# Mutating a minibinder against TsaE

The target was the tRNA threonylcarbamoyladenosine biosynthesis protein TsaE from Bacillaceae.

Target sequence: MSQFQFVSRSTEETMGIAERLGQEAEAGDLFALDGDLGAGKTHFSKGLAKGLGVEAMVNSPTFTILKVYNGRLPFYHIDAYRLDENEEEELGLDEYMDGDGVTAVEWAGNLQTQLPSRRVIITFKRTAEQERELIVCTDNTRFEQIFKEFTD

Starting binder sequence: SMSFEELKREYRRLARAYFTATGELMNLADMGELTKKQLARLKKEILGILNQMKEVAEAVPDEHKGERERFFKYVRKQTKENLKYIRKLEKELA

The two are predicted to dock like this:
């Protein structure tokens, strides 16, 4: 598993990084987004959706657990914060995550199933008022050049 | 009659339709573009899908009563939350 680490200095930069990833994403790619409340997970999800050509206003799911959007590929936005472990199985969430679209999972540490091999795990840490450190762990090589560009 | 595996697939198919319909409603509302006509249509669609999911749960045999109870739990929770959310939107559009 490769690791990358870089700093985002604004919400706009966080969304811009995610937009570039969304432009390159393919079916079955999954972004597991972890970090403290307000650390940038939802802004990253918005950027990702923009990169996929989603024209809707992307906000975190509320009580539904999952929202489906349509862009160049289906975009599945999962918020696992309150996910009941039985709901994960009964709704077949694994089928979305390893399926025909691109998935963003907020609070992915709450999932019971193993993430697919094409997962990109991103941990957000607040390092200053407008700064976030992004720590990326992944075996998915599709995004390697993008992450290297920001590492410098 | 449908097997348990067929009922599970149907439940998940309906759940996908449900996520799509609720996503459309929430997106229109968040963008400030929701009309009374759209809200009425999506309300009927969302509650209809949830009723179909309930019917699938009702068909699950007693050998799988644990799964049946979990299906019902999700449907009841979603129905309650949708009615609360839709009522809020209806008041805002009044």
């Amino acid at each position: 598993m490769s690791q990358f680490q870089f700093v985002s200095r604004s919400t706009e930069e966080t969304m811009g990084i995610a937009e570039r990833l969304g432009q390159e994403a393919e079916a079955g790619d999954l972004f597991a987004l972890d970090g403290d409340l307000g650390a940038g997970k939802t802004h990253f999800s918005k950027g990702l959706a923009k990169g996929l050509g989603v024209e809707a206003m992307v906000n975190s799911p509320t009580f539904t657990i999952l929202k489906v959007y349509n862009g160049r590929l289906p975009f599945y936005h999962i918020d696992a914060y309150r996910l009941d472990e039985n709901e994960e199985e009964e709704l077949g969430l694994d089928e979305y995550m390893d399926g025909d679209g691109v998935t963003a999972v907020e609070w992915a540490g709450n999932l019971q199933t193993q993430l697919p091999s094409r997962r990109v795990i991103i941990t957000f840490k607040r390092t200053a008022e407008q700064e976030r450190e992004l720590i990326v762990c992944t075996d998915n090589t599709r995004f390697e050049q993008i992450f290297k560009e920001f590492t410098d | 009659s449908m097997s348990f595996e067929e009922l599970k697939r149907e439940y998940r198919r309906l759940a996908r339709a449900y996520f799509t319909a609720t996503g459309e409603l929430m997106n229109l509302a968040d963008m400030g573009e929701l009309t009374k006509k759209q809200l009425a249509r999506l309300k009927k669609e969302i509650l209809g899908i949830l009723n179909q999911m309930k019917e699938v749960a009702e068909a699950v045999p007693d050998e799988h009563k644990g799964e049946r109870e979990r299906f019902f739990k999700y449907v009841r929770k979603q129905t309650k939350e949708n009615l609360k959310y839709i009522r809020k939107l209806e008041k805002e559009l009044a």

All structures and effects on binding described here were computed predictions, not measurements.

## Step 1: R12Y and F19A

The R12Y/F19A variant was predicted to have far lower affinity than the starting design, which remained the parent. In the binder's first helix, R12 had hydrogen-bonded to the backbone of target E89, paired with E95 and lain against L91 and G92. Binder F19 had nestled among target T64, L66, L91 and Y96. The variant could not be placed reliably, so the loss of charge and nonpolar bulk was only a plausible cause.

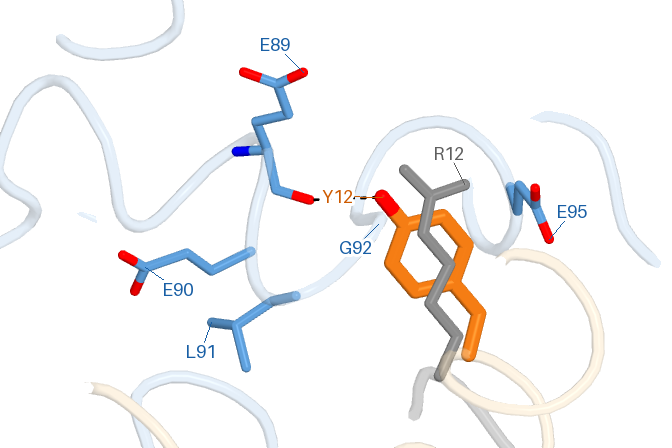
R12Y near target E89, L91 and E95, with the old side chain gray, the new one orange and target residues blue. These views use one predicted model apiece and draw its polar contacts as dashes; some don't hold up in repeat predictions, and the text doesn't count them.

## Step 2: M26E and M31V

Checked in silico, M26E with M31V looked about level with the parent, and neither was kept. In helix 1, E26 formed a salt bridge with target K67 but gave up methionine's contact with target F63. The shorter V31 still reached target M57, though no longer A56. The new charge pair may have offset the lost packing.

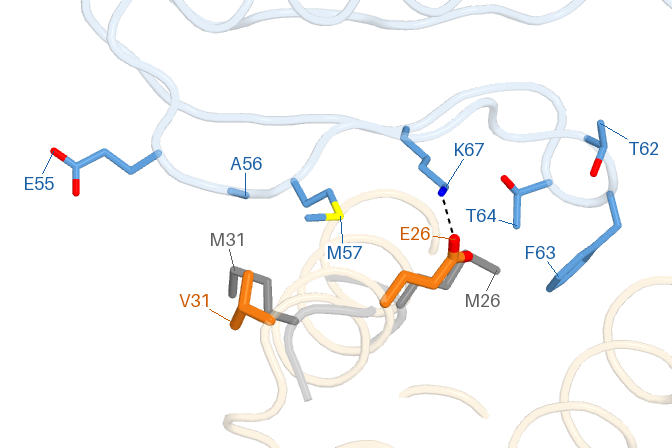
M26E and M31V with target A56, M57, F63 and K67.

## Step 3: F19W and Y74N

With F19W and Y74N in place, binding was expected to fall far below that of the parent, which was retained. Y74, in the binder's third helix, had rested against target E87 and L91, sharing the leucine with binder F19. No dependable complex emerged. Tryptophan may have crowded this patch, or the small, polar asparagine may have left it uncovered.

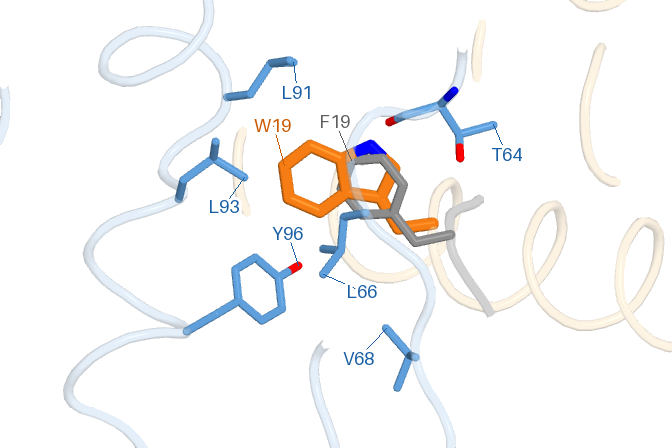
F19W among target L66, L91, L93 and Y96.

## Step 4: F19L and N82R

The calculations indicated that F19L with N82R strongly disfavored complex formation, and the pair was dropped. Leucine kept position 19 nonpolar but removed its ring, while arginine put a long, charged chain where N82 of helix 3 had touched target F63. The binding geometry was too uncertain to assign blame.

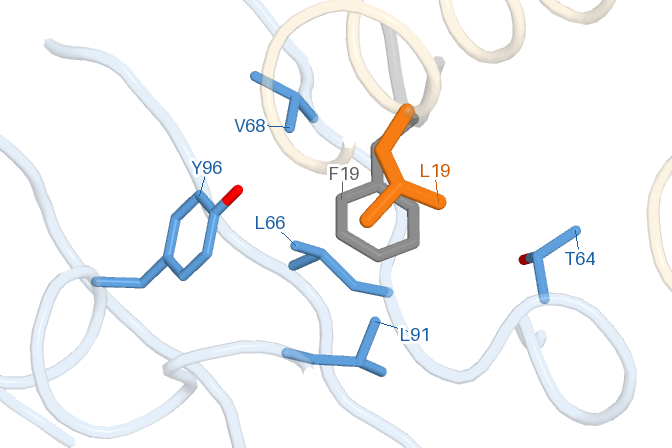
F19L among target T64, L66, L91 and Y96.

## Step 5: A15L and Y74E

Together, A15L and Y74E sharply lowered predicted affinity and were discarded. A15, in helix 1, had only grazed target L91 and Y96, and leucine may have lacked room there. Glutamate at binder position 74 would bring negative charge toward target E87 and the nonpolar L91. There was no trustworthy complex in which to check either idea.

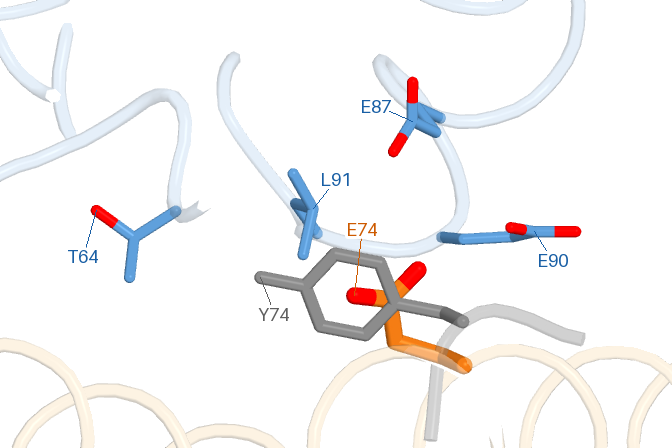
Y74E near target E87, E90 and L91.

## Step 6: R12K and R16E

The main point about R12K with R16E was that it greatly weakened the modelled interaction, so the parent stood. R16, in helix 1, had hydrogen-bonded to target Y76, lain against Y76 and Y96, and paired with D100. Reversing its charge near that aspartate was a possible cause, but lysine may also have replaced binder R12 poorly. The variant found no reliable placement.

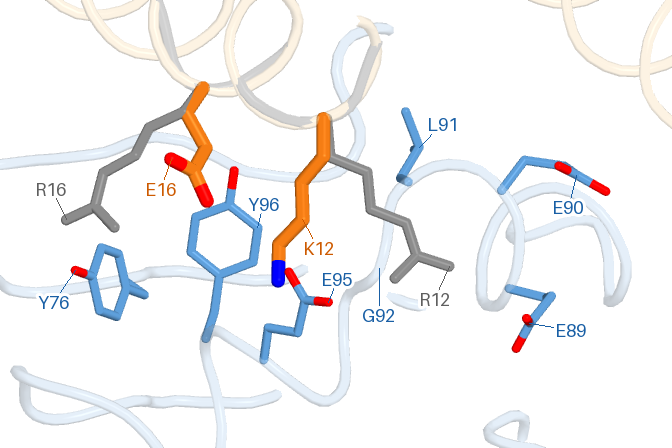
R12K and R16E laid onto the earlier design's pose, with target Y76, E89, E95 and Y96.

## Step 7: K77R and N82S

The K77R/N82S variant was predicted to enhance affinity and became the parent. In helix 3, K77 had paired with target E87, whereas R77 bridged both D84 and E87. Arginine's broad charged group can span neighboring carboxylates, which may explain the gain, although it was not tested alone. S82 only brushed target F63. Elsewhere, binder R16 lost its salt bridge to target D100, and binder Y18 and F19 parted from target T64.

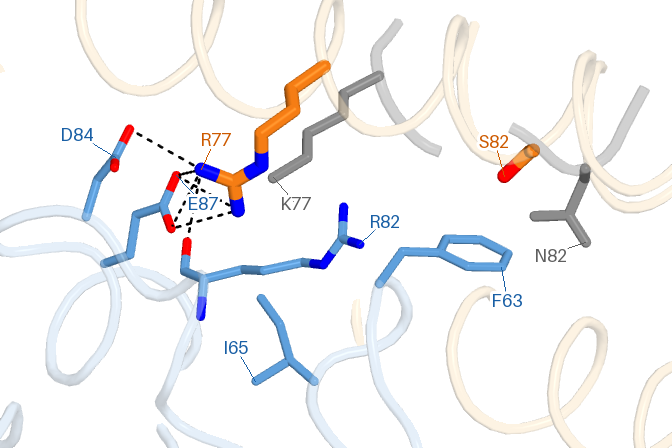
K77R and N82S with target F63, D84 and E87.

## Step 8: R16K and G23S

Assessed in silico, R16K with G23S looked like an upgrade, and both were carried forward. K16 lay against target Y96, as arginine had in the parent. Further along helix 1, G23 had made no lasting contact, but serine touched target V68 and hydrogen-bonded to its backbone. This attachment to a target strand was the likelier, though unisolated, source of the gain. Meanwhile, binder R12 lost its packing with target L91, and binder Y74 with target E87.

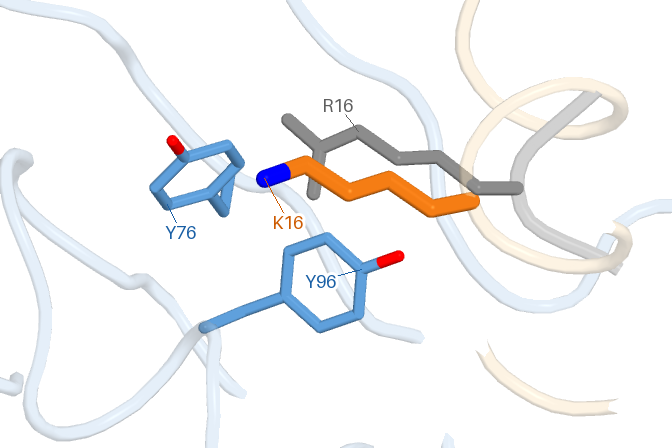
R16K beside target Y76 and Y96.

## Step 9: A15G and Q78R

Once A15G and Q78R were introduced, binding was expected to decrease, and the parent was kept. R78, in helix 3, preserved glutamine's hydrogen bond to the backbone of target F63, while G15 grazed target Y96 instead of L91. Binder R12 and Y74 recovered the packing lost in step 8, but binder T22 and M26 left target T64, and binder R77 lost target D84. Those losses, or glycine's tendency to loosen helices, may have tipped the balance.

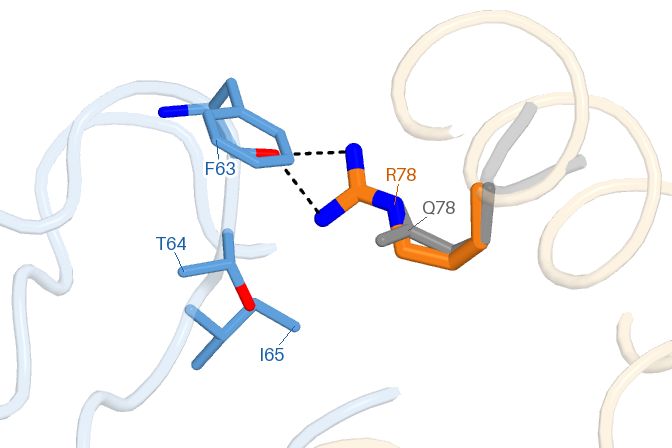
Q78R beside target F63, T64 and I65.

## Step 10: T20F and A94Q

The calculations indicated that T20F with A94Q favored complex formation, making this variant the parent. T20, in helix 1, had lacked a stable partner, whereas phenylalanine reached target V68. Binder position 94, in the terminal loop, made no steady contact before or after. Covering the nonpolar valine therefore seemed the more probable benefit, and the gain came although binder R12 lost its salt bridge to target E95.

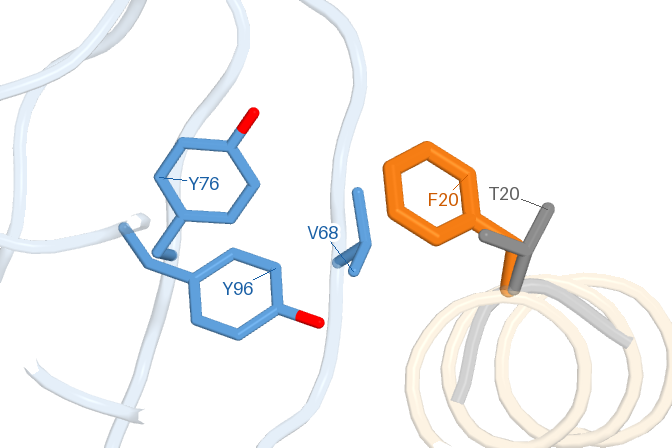
T20F with target V68, Y76 and Y96.

## Step 11: F19V and R70L

The effect of F19V with R70L was to lower predicted affinity, and neither was adopted. F19 had spanned target L66, L91, L93 and Y96, but valine reached only L66. In helix 3, L70 still lay against target N86 and E90 but could not form arginine's salt bridge with E90. Either loss could have mattered. Binder R12 also switched its salt bridge from target E89 to E95.

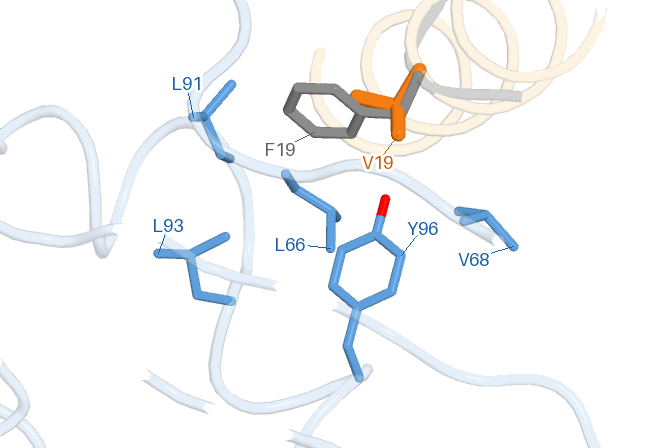
F19V among target L66, L91, L93 and Y96.

## Step 12: A15E and E81R

What stood out about A15E with E81R was a far weaker computed interaction, and the pair was rejected. R81, in helix 3, kept the contact with target F63 and added a salt bridge to E87. E15, however, brought a charge to the edge of target E90, L91, G92 and Y96, an acidic and nonpolar setting that probably suited it poorly. Among other shifts, binder R12 traded its bonds to target E89 for the backbone of E90, and binder F19 exchanged target L93 for T64.

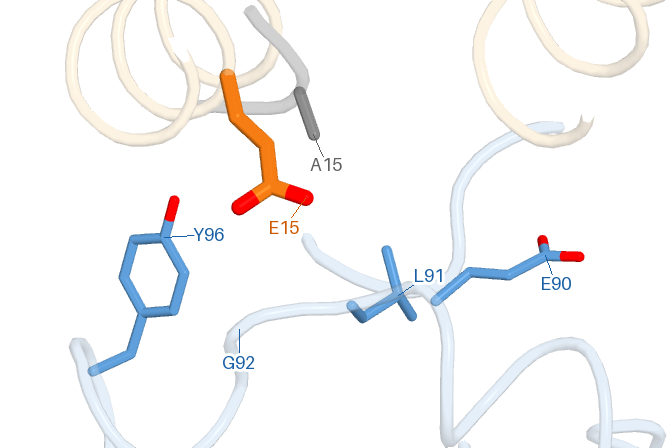
A15E near target E90, L91, G92 and Y96.

## Step 13: K16W and N27Y

The K16W/N27Y variant was predicted to reduce affinity and was set aside. Tryptophan reached beyond target Y96 to L66, Y76 and L93, and hydrogen-bonded to the backbone of L91. Yet Y27, in helix 1, kept only target A56, losing asparagine's contact with Y69 and hydrogen bond to the V68 backbone. Binder F19 also lost target L91, and binder M31 lost target A56. The added bulk apparently did not repay the contacts surrendered.

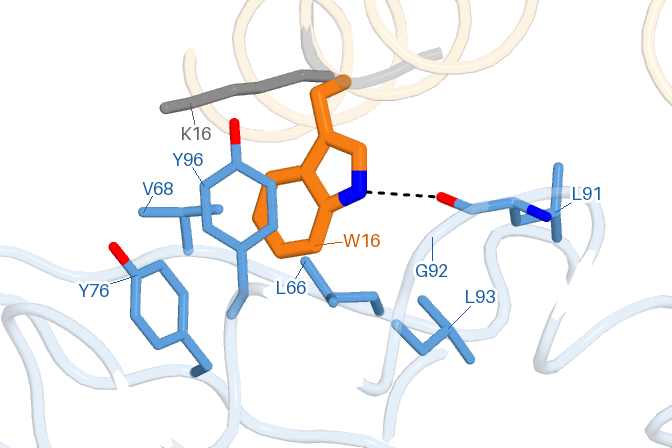
K16W among target L66, Y76, L91, L93 and Y96.

## Step 14: R12T and Y74L

Examined in silico, R12T with Y74L looked like a downgrade, leaving the parent unchanged. R12 had held target E89 by both a backbone hydrogen bond and a salt bridge, while the short, neutral threonine merely skimmed E90, L91, G92 and E95. L74 kept target L91 and added E87, and binder A15 settled against L91, so the missing arginine seemed the likelier cause.

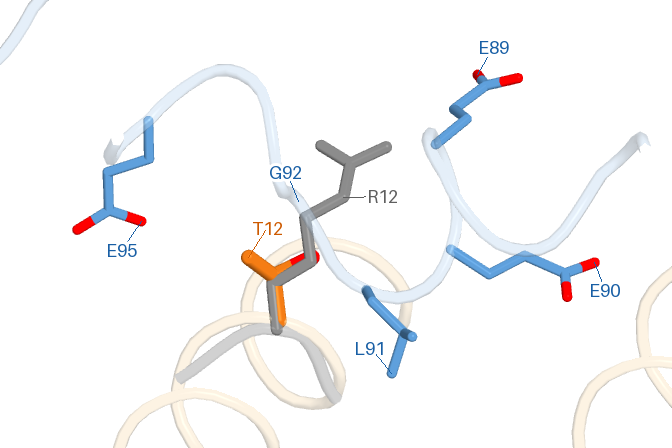
R12T near target E89, E90, G92 and E95.

## Step 15: R12T and E81W

With R12T and E81W combined, binding was expected to drop steeply, and the parent stayed. T12 hydrogen-bonded to the backbone of target E90 but lacked arginine's hold on E89. W81 covered target F63 and T64, while binder M26 lost F63 and binder N27 lost target A56 and Y69. The larger fall than in step 14 suggested that tryptophan had unsettled this end of the interface.

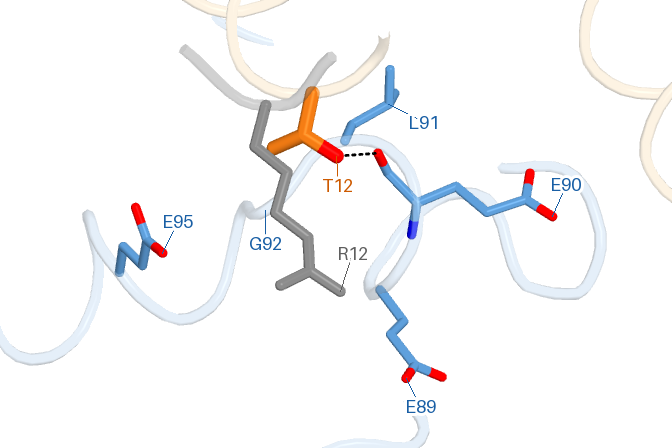
R12T beside target E89, E90 and L91.

## Step 16: R12N and F19L

The calculations indicated that R12N with F19L strongly disfavored complex formation, and both were discarded. N12 only brushed target E90, without arginine's bonds to E89. L19 retained target L91 but lost L66, L93 and Y96, and binder D30 parted from target M57. Shrinking both a charged anchor and a nonpolar one probably accounted for the large decline.

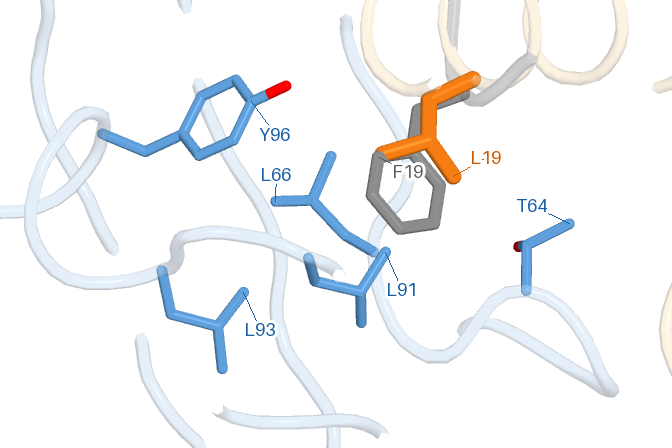
F19L among target L66, L91, L93 and Y96.

## The resulting design

The best design was the parent established in step 10. It carried R16K, T20F, G23S, K77R, N82S and A94Q, and was predicted to bind far better than the starting design, with a confidently modelled interface.

Final binder sequence: SMSFEELKREYRRLAKAYFFATSELMNLADMGELTKKQLARLKKEILGILNQMKEVAEAVPDEHKGERERFFKYVRRQTKESLKYIRKLEKELQ

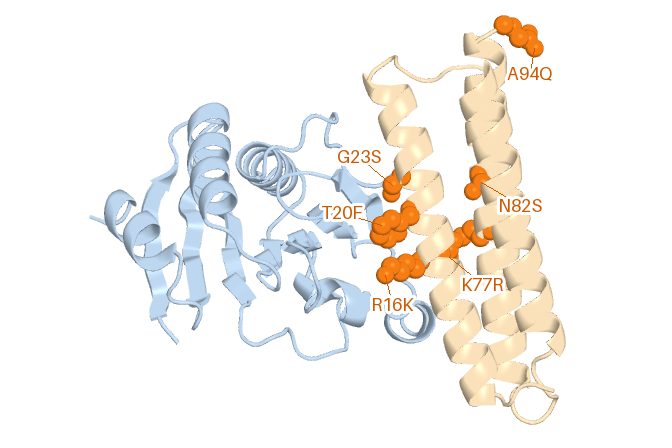
The final complex, with the target pale blue, the binder pale orange and side chains that differ from the start as orange spheres.

## What TsaE wants from a binder

The predictions favored a nonpolar center built on binder F19, set against target L66, L91, L93 and Y96. Binder F20 on target V68, Y74 on target L91 and K16 on target Y96 flanked it. Along the target strand, the compact polar side chains of binder S23 and N27 hydrogen-bonded to the V68 backbone, while binder M26, E81 and Y85 covered target F63.

At the target's acidic helix, the predictions favored arginines, with binder R12, R70 and R77 pairing with target E89, E90 and E87, respectively.

Every variant that replaced binder F19, R12, Y74 or the small A15 fared worse in the calculations. So did those with glutamate at position 16, tyrosine at 27, or arginine or tryptophan at 81, even when new contacts appeared. Because mutations always came in pairs, these individual preferences remained inferences. Overall, the predictions favored adding contacts from unused positions, such as 20 and 23, while leaving the aromatic center and its charged anchors in place.